The target is a DRBM domain-containing protein from Candolleomyces aberdarensis.

Target sequence: MADAAGSCQRFNNAAQKVYKGSRLPKVIAWETNDVKVNLWTAEARLLLTNGDVEQKFPQKSADSKQEAKDLAASLGYQWLRKEFPGLVN

Starting minibinder: LDEIVEEIIKILGLEEYKDKFEEFIKEKGLSTLEAIIRIAFAASFIYDEKEIKRKSKEALEYLASKGFSYKELAKIALAFGDEDAAEYYEKLDQ

Predicted structure:
């Protein structure tokens, strides 16, 4: 069974704890453009309240959508841990 | 509470959260666009992927009918987590 408590959940929870709604965590994924290979690419983002992207974290790719999203989210989560060590464990 | 924001809450089936949304919108001084984005963001945690895409489609069509720009619709789609819709409106904005 897929673990629903993966890095996407950790990233989302950490961002909400740090920013309390002033920034919105989103992890997006897409199939590789013009794809002959079923690779998924994902990117974690922090959005301003008006929907503009304030910060993007590095992209990650994987064979499944959820795996790509979790890999990308882990980078955003680790950044939040390092930047806000008293808030994110 | 703005009529458009109220209709979005209704379309998304989130009327039970209306008072909490209203309090947050007033506390933060959110514009209509910002309120819609916050509500779409909240919906993305309430509904699974298939349901959020269906609700996103209905909400975005309503907002398009109200004159929201392609740029605004793309941002709202992103807040829903509807990547296909976000790409669609981003291309139309080009």
């Amino acid at each position: 069974m897929a673990d629903a408590a993966g890095s996407c959940q950790r990233f989302n929870n950490a961002a909400q704890k740090v920013y309390k709604g002033s920034r919105l965590p989103k992890v997006i994924a897409w199939e590789t453009n013009d794809v002959k290979v079923n690779l998924w690419t994902a990117e974690a983002r922090l959005l301003l309240t008006n929907g503009d992207v304030e910060q993007k974290f590095p992209q990650k790719s994987a064979d499944s959508k959820q795996e790509a999203k979790d890999l990308a989210a882990s980078l955003g989560y680790q950044w939040l841990r390092k930047e806000f060590p008293g808030l994110v464990n | 509470l703005d009529e458009i924001v109220e209709e979005i809450i209704k379309i998304l089936g989130l009327e039970e959260y209306k008072d909490k949304f209203e309090e947050f919108i007033k506390e933060k001084g959110l514009s209509t666009l910002e309120a819609i984005i916050r509500i779409a963001f909240a919906a993305s945690f309430i509904y699974d992927e298939k349901e959020i895409k269906r609700k996103s489609k209905e909400a975005l069509e309503y907002l398009a009918s109200k004159g929201f720009s392609y740029k605004e619709l793309a941002k709202i789609a992103l807040a829903f987590g509807d990547e296909d819709a976000a790409e669609y409106y981003e291309k139309l904005d080009q």

All structures and binding outcomes here are computed predictions, and none has been checked by experiment.

## Round 1: F41D/S44V/E49D/L78Q

In the starting binder, Phe41 rests against target Leu24, Pro25 and Lys26, and Ser44 hydrogen-bonds to that same lysine. Glu49 forms a salt bridge with target Lys65, and Leu78 contacts target Leu47.

Predicted affinity for the variant goes down sharply, so the start remains the running best. No reliable bound arrangement emerges. Putting a charge and an amide where nonpolar side chains met the target is a plausible cause, though the four effects cannot be separated.

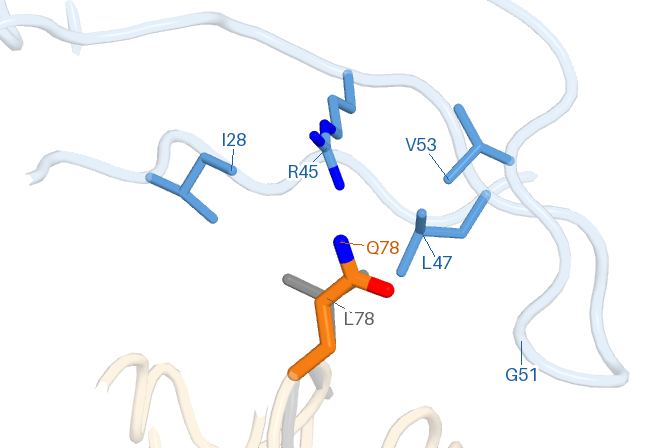
L78Q laid onto the earlier pose, with the old side chain gray, the new one orange, and target Ile28, Arg45, Leu47, Gly51 and Val53 blue. Here and below, any dashes link polar atoms that lie close in one sampled model; some don't hold up in repeat predictions, and the text doesn't count them.

## Round 2: K28Q/E34Q/S44I/K75Y

Binder Lys28 grazes target Lys20, while Glu34 hydrogen-bonds to target Thr49 and touches Asn50. Ser44 bonds to target Lys26, and Lys75 lies against target Gly51 while pairing with Asp52.

With these mutations, the binder is predicted to bind far less readily, and its placement is uncertain. Isoleucine lacks serine's hydroxyl and tyrosine lacks lysine's charge, so lost polar contacts may be responsible.

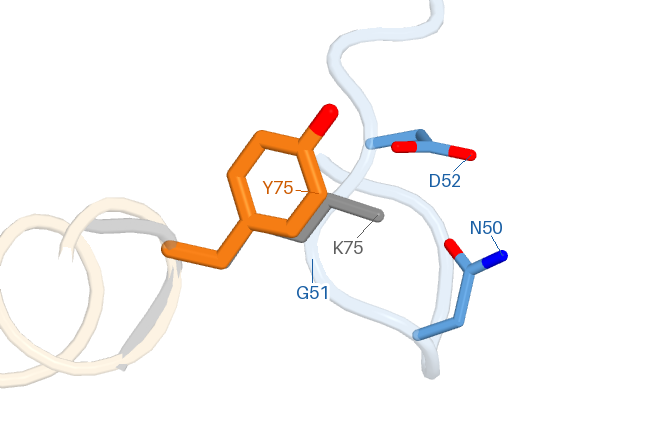
K75Y laid onto the earlier pose, beside target Asn50, Gly51 and Asp52.

## Round 3: L33I/L78T

Two binder leucines change: Leu33, which only brushes target Asn50, and Leu78, which sits against target Leu47.

In this model, the pair appears to leave the binder much worse at binding, with no dependable complex. I suspect the smaller, more polar threonine covers the target's nonpolar strand residues poorly, but L33I may contribute too.

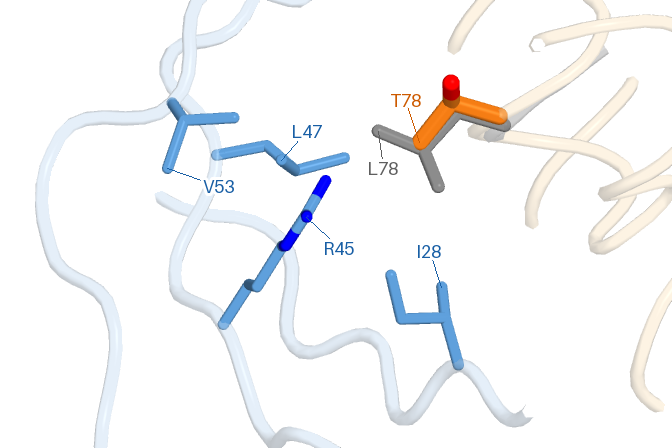
L78T with target Ile28, Arg45, Leu47 and Val53.

## Round 4: L78I/E87Q

Binder Leu78, in helix 5, contacts target Leu47. Glu87, in helix 6, has no lasting contact with the target.

Introducing L78I/E87Q is expected to raise binding, and this variant becomes the running best. Ile78 now leans on target Ile28, while Gln87 still has no steady partner. Elsewhere, binder Lys75 gains a hydrogen bond to the backbone of target Asn50, and Glu83 gains a salt bridge with target Lys65. Isoleucine keeps leucine's nonpolar bulk but branches closer to the backbone, which may seat this region better. An indirect effect of E87Q remains possible.

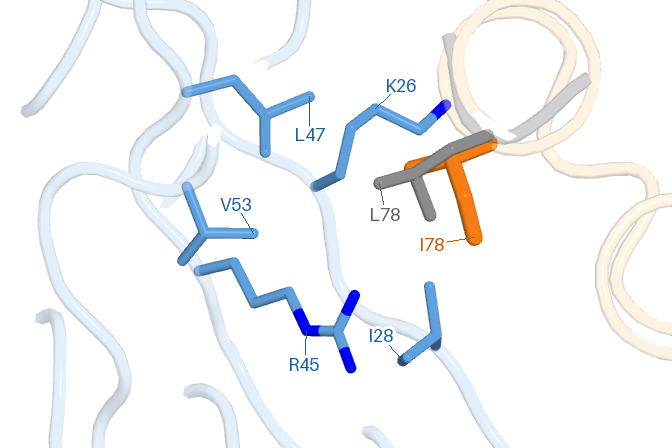
L78I with target Lys26, Ile28, Arg45, Leu47 and Val53.

## Round 5: L33G/E49Q/F80M/E83M

Binder Leu33 and Phe80 lightly touch target Asn50 and Lys26, respectively, and Glu49 pairs with target Lys65. Glu83 contacts target Ile28, hydrogen-bonds to the Ala29 backbone and forms salt bridges with Lys65 and Lys69.

Applied to the running best, the set strongly disfavors predicted binding and gives no trustworthy docking. Removing two acids that face target lysines probably hurts, and glycine may also loosen helix 3.

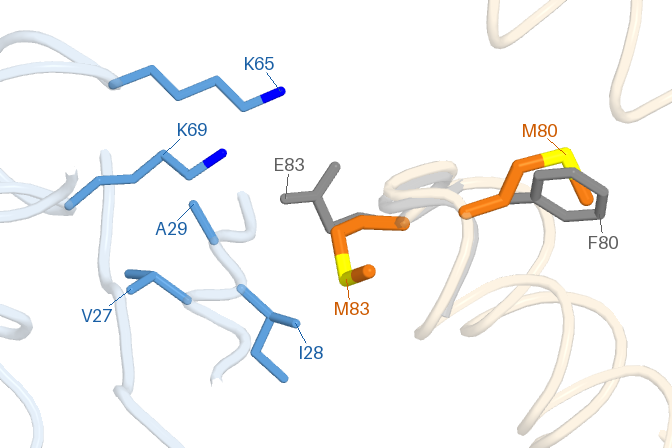
E83M and F80M laid onto the earlier pose, near target Val27, Ile28, Ala29, Lys65 and Lys69.

## Round 6: E34H/I37M/S44W/E83V

Binder Glu34 meets target Thr49 and Asn50, and Ile37 also touches that asparagine. Ser44 bonds to target Lys26, while Glu83 engages target Ile28, Ala29, Lys65 and Lys69.

Against the running best, the variant loses heavily on predicted affinity. The binder docks differently, with His34 on target Pro85, Met37 on target Phe84, Trp44 on target Lys20 and Val83 on target Ser22. The replaced polar groups may have helped specify the original orientation.

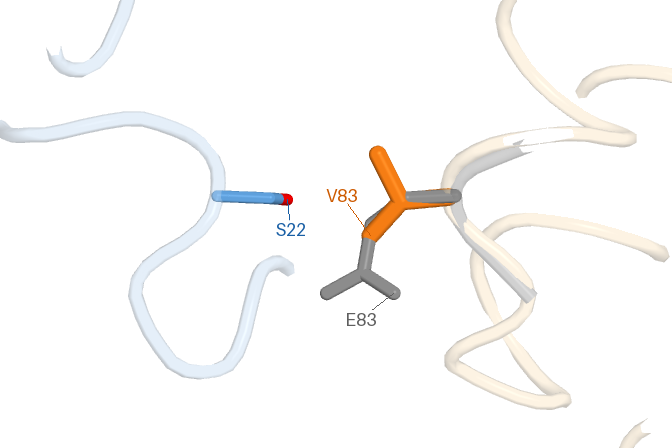
E83V near target Ser22, with the old binder laid onto the new pose.

## Round 7: E34Y/I78Y/A79L/G81V

Binder Glu34 holds target Thr49 and Asn50, and Ile78 touches target Ile28. Ala79 makes a backbone hydrogen bond to target Lys26, which binder Gly81 just reaches.

Predicted affinity falls steeply, and the binder cannot be placed reliably. Every mutation adds bulk, so crowding, particularly around target Lys26, is a reasonable guess.

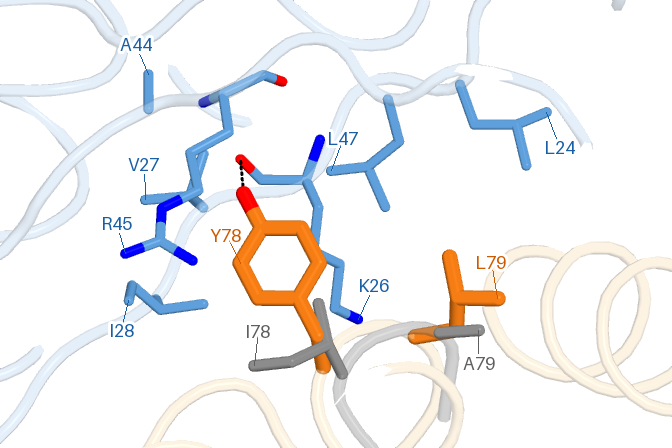
I78Y and A79L with target Leu24, Lys26, Val27, Ile28, Ala44, Arg45 and Leu47.

## Round 8: I78V/E83W

Binder Ile78 and Glu83 both touch target Ile28, and the glutamate also bonds to target Ala29, Lys65 and Lys69.

Carrying I78V/E83W, the modelled binder binds much less readily. Val78 still meets target Ile28, and Trp83 spreads over target Ile28, Ala29, Trp30 and Arg45. However, binder Phe41 loses target Lys26, and Lys75 loses its bond to the target Asn50 backbone. The added aromatic surface apparently cannot make up for these losses and the missing salt bridges.

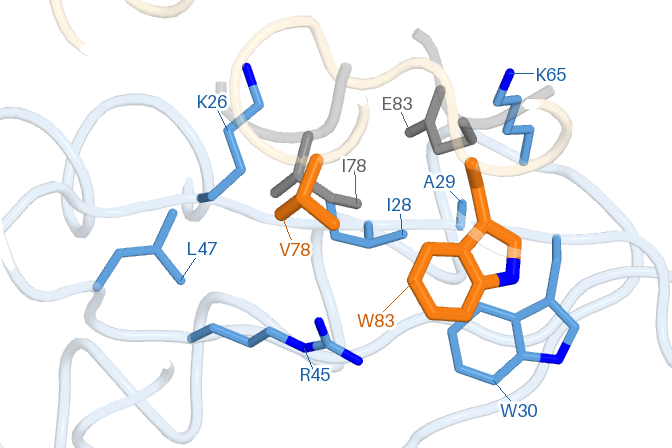
E83W and I78V with target Lys26, Ile28, Ala29, Trp30, Arg45, Leu47 and Lys65.

## Round 9: I78V/E83S

The same binder residues change: Ile78 on target Ile28, and Glu83 between that strand and target Lys65 and Lys69.

In this model, I78V/E83S appears to leave the binder worse at binding. Val78 only skims target Lys26, Ile28 and Leu47. Ser83 keeps the hydrogen bond to the target Ala29 backbone but cannot form salt bridges. Since round 8 shares I78V, the milder loss here points to serine being better tolerated than tryptophan, perhaps because that bond survives.

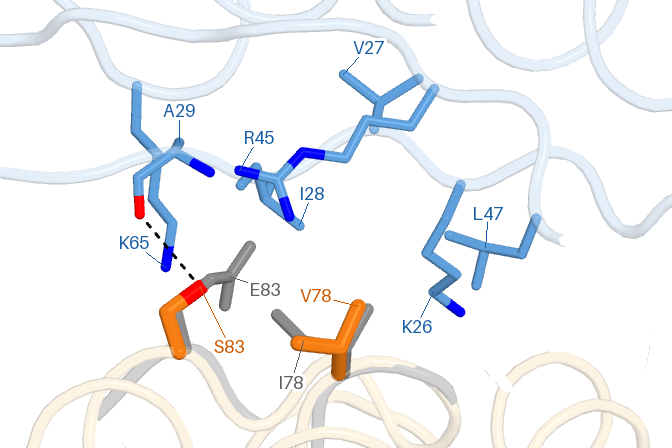
E83S and I78V with target Lys26, Val27, Ile28, Ala29, Arg45, Leu47 and Lys65.

## Round 10: T32V/R38I/F45Q/G81S

In binder helix 3, Thr32 and Arg38 have no steady target partners, and Phe45 lies against target Asn12. Gly81, in a binder loop, grazes target Lys26.

Applied to the running best, these mutations favor predicted binding, and all four are carried forward. Ile38 contacts target Leu24 and Thr49, Gln45 hydrogen-bonds to target Asn12 and Gln16, and Ser81 hydrogen-bonds to target Lys26. Val32 makes no lasting contact.

Better chemical matching probably explains the gain, with an aliphatic group against leucine and an amide against amides, though no single mutation can take the credit. Binder Glu49 loses its salt bridge to target Lys65, and Lys75 its bond to the target Asn50 backbone, but a potentially repulsive approach of binder Lys53 to target Lys65 also disappears.

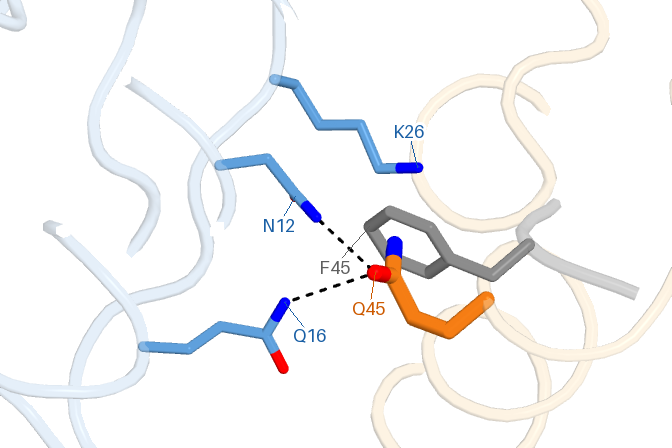
F45Q with target Asn12, Gln16 and Lys26.

## Round 11: E34R/F41L/K75P/E83L

Binder Phe41 now covers target Gln16, Leu24, Pro25 and Lys26. Glu34 and Lys75 hold the target loop from Thr49 to Asp52, and Glu83 bonds to target Ala29, Lys65 and Lys69.

Against the running best, this variant loses badly on computed affinity and has no settled binding mode. Likely contributors include the missing ring, the lost salt bridges and a proline disrupting helix 5.

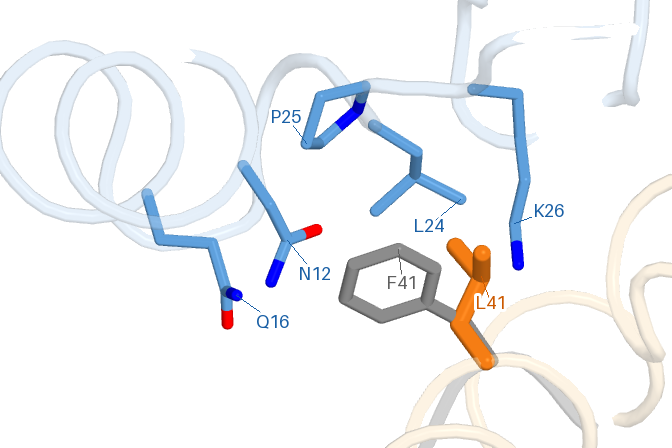
F41L laid onto the earlier pose, with target Asn12, Gln16, Leu24, Pro25 and Lys26.

## Round 12: E3K/F68Y

Binder Glu3 is in helix 1 and Phe68 is in a loop. Neither contacts the target consistently.

Predicted affinity stays about the same, and the mutations are not kept. Lys3 and Tyr68 also lack steady target contacts, which probably explains why even a charge reversal matters little.

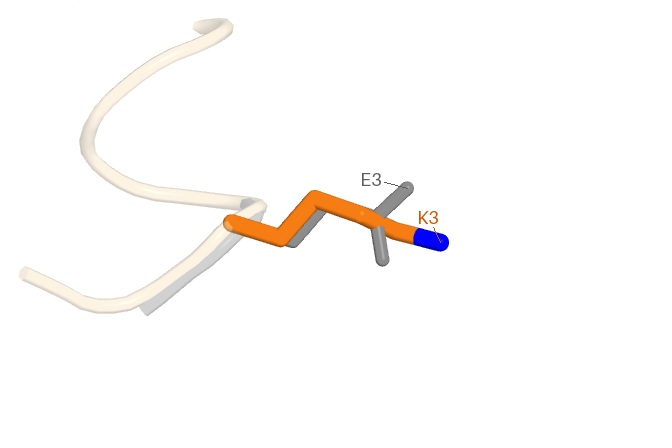
E3K, with no target residue near enough to draw.

## Round 13: I38L/F41T/S44Y/E83R

Binder Ile38 touches target Leu24 and Thr49, Phe41 covers target Gln16 and Leu24 through Lys26, and Ser44 bonds to that lysine. Glu83 engages target Ala29, Lys65 and Lys69.

So mutated, the binder is expected to bind far less readily, and no credible complex forms. Arg83 would bring positive charge toward the target lysines, while the other changes could spoil the fit of helix 3.

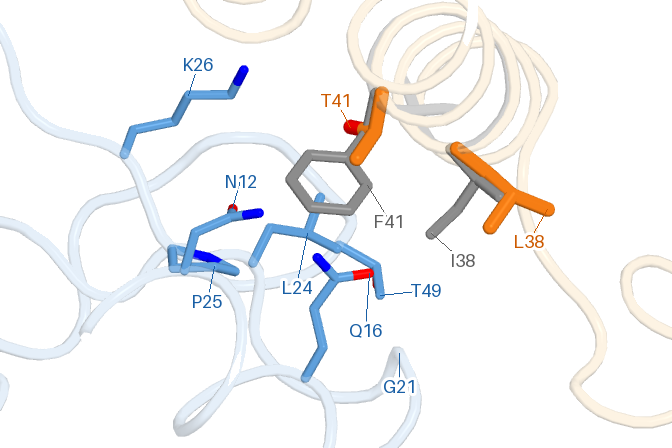
F41T and I38L laid onto the earlier pose, with target Asn12, Gln16, Gly21, Leu24, Pro25, Lys26 and Thr49.

## Round 14: L33F/E58K

Binder Leu33 makes glancing contact with target Asn50, and Glu58, in helix 4, has no regular target partner.

In this model, the pair leaves the binder about as good at binding as before, and it is not adopted. Phe33 rests more fully on target Asn50, Lys58 finds no partner, and binder Glu49 regains its salt bridge with target Lys65. The contacts do not explain why no gain follows.

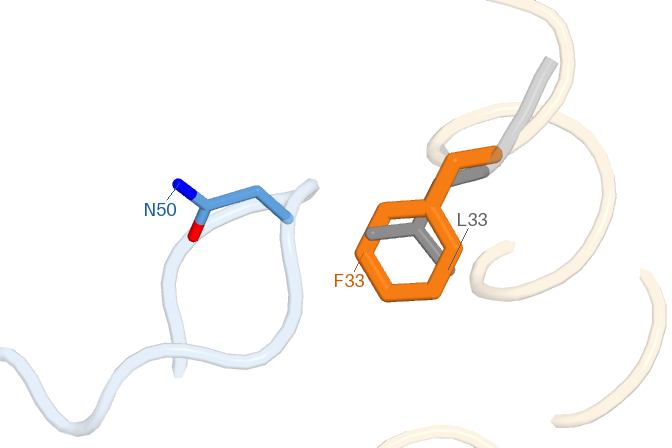
L33F beside target Asn50.

## Round 15: K75V/E83S

Binder Lys75 lies on target Gly51 and pairs with Asp52. Glu83 bonds to the target Ala29 backbone and pairs with Lys65 and Lys69.

Introducing K75V/E83S is predicted to lower binding greatly, leaving the binder's position unresolved. Losing salt bridges at both sites may be too much. The E83S variant in round 9 stays docked, but its different background prevents blaming K75V alone.

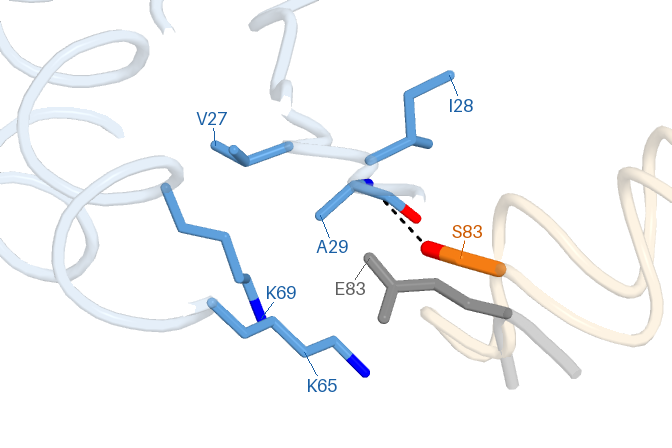
E83S with target Val27, Ile28, Ala29, Lys65 and Lys69.

## Round 16: F24W/E34T/F41L/S44Q

Binder Phe24, in helix 2, sits against target Gly21, and Glu34 meets target Thr49 and Asn50. Phe41 and Ser44 converge on target Lys26, with the ring also covering Gln16, Leu24 and Pro25.

Applied to the running best, the combination strongly disfavors modelled binding, with no convincing placement. Each residue stays broadly polar or nonpolar, so the loss suggests that length and shape matter too.

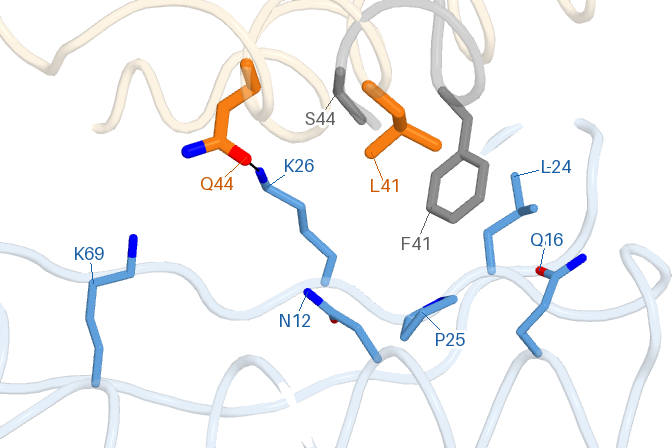
F41L and S44Q with target Asn12, Gln16, Leu24, Pro25, Lys26 and Lys69.

## Round 17: F41K/Q45H

Binder Phe41 spans target Gln16, Leu24, Pro25 and Lys26. One helical turn along, Gln45 hydrogen-bonds to target Asn12 and Gln16.

Against the running best, F41K/Q45H loses by a wide margin on predicted affinity. Lys41 retains only target Leu24, His45 has no steady contact, and binder Ile38 leaves target Thr49. Binder Glu49 and Ile78 pick up target Lys65 and Ile28, respectively, but that seems a poor exchange for the ring's broad coverage and the amide's hydrogen bonds.

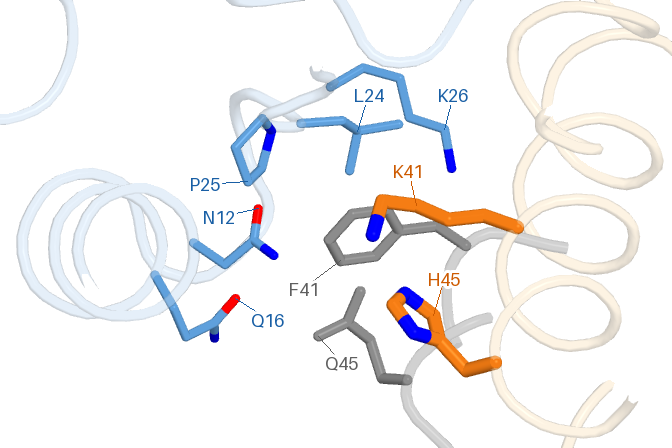
F41K and Q45H with target Asn12, Gln16, Leu24, Pro25 and Lys26.

## Round 18: K75Q/I78Y

Binder Lys75 contacts target Gly51 and Asp52, while Ile78 rests against target Lys26 in the running best.

Predicted affinity for K75Q/I78Y drops sharply, and the bound geometry is unclear. Glutamine cannot form the salt bridge to target Asp52, and tyrosine may be too large for the space isoleucine fills.

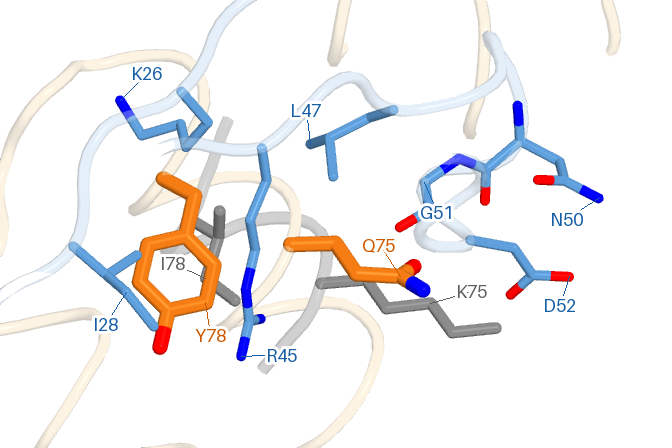
K75Q and I78Y with target Lys26, Ile28, Arg45, Leu47, Asn50, Gly51 and Asp52.

## Round 19: K75E/I78W

These mutations again replace binder Lys75, the partner of target Asp52, and Ile78, next to target Lys26.

With K75E/I78W, the binder is predicted to bind much less readily and finds no well-defined site. Glu75 would probably repel the target aspartate, and tryptophan could crowd the strands.

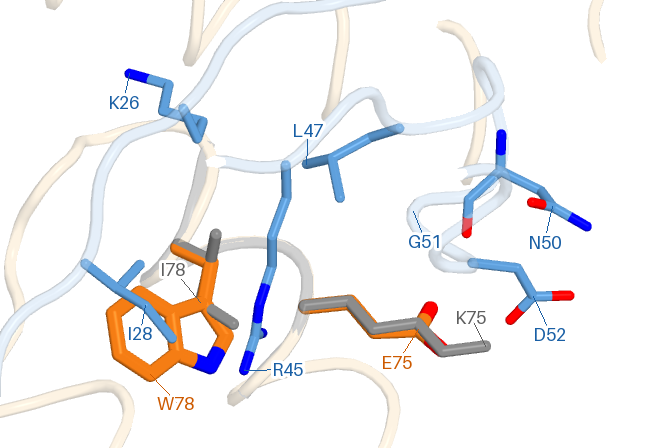
K75E and I78W laid onto the earlier pose, with target Lys26, Ile28, Arg45, Leu47, Asn50, Gly51 and Asp52.

## What the predictions favor

The best design overall comes from round 10 and carries T32V/R38I/F45Q/L78I/G81S/E87Q. Its predicted binding is far better than the start's, and its interface is modelled with confidence.

Final sequence: LDEIVEEIIKILGLEEYKDKFEEFIKEKGLSVLEAIIIIAFAASQIYDEKEIKRKSKEALEYLASKGFSYKELAKIAIAFSDEDAAQYYEKLDQ

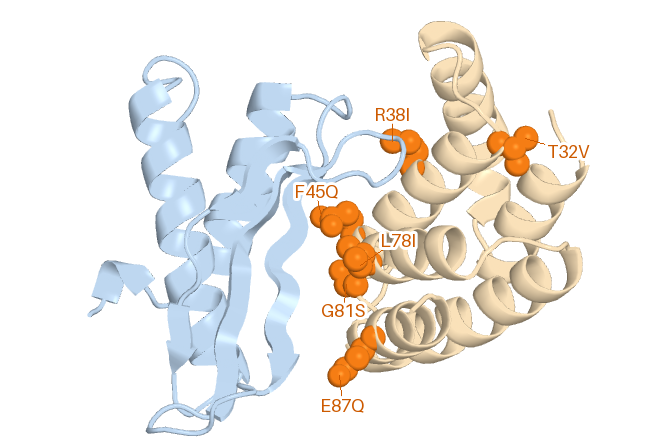
The whole final complex, with the target pale blue, the binder pale orange and side chains that differ from the start as orange spheres.

Along binder helix 3, the predictions favor aromatic Phe41 over target Leu24, Pro25 and Lys26, with aliphatic Ile38 alongside and the Gln45 amide facing target Asn12 and Gln16. They also favor small hydrogen-bonding partners around target Lys26, supplied by binder Ser44, Ser81 and the Ala79 backbone. Nearby, binder position 78 appears to suit a medium-sized nonpolar residue, with isoleucine in the best designs.

Complementary charges are favored too: binder Lys75 against target Asp52, and binder Glu83 against target Lys65 and Lys69. Binder Glu34 and Ile37 add polar and nonpolar contact with the target loop at Thr49 and Asn50, and binder Phe24 covers target Gly21.

Because the mutations come in groups, most single-position preferences are inferences. With that caution, the predictions argue against removing or reversing the binder's charges at 75 and 83, replacing the ring at 41, enlarging 44, or putting polar or bulky aromatic side chains at 78.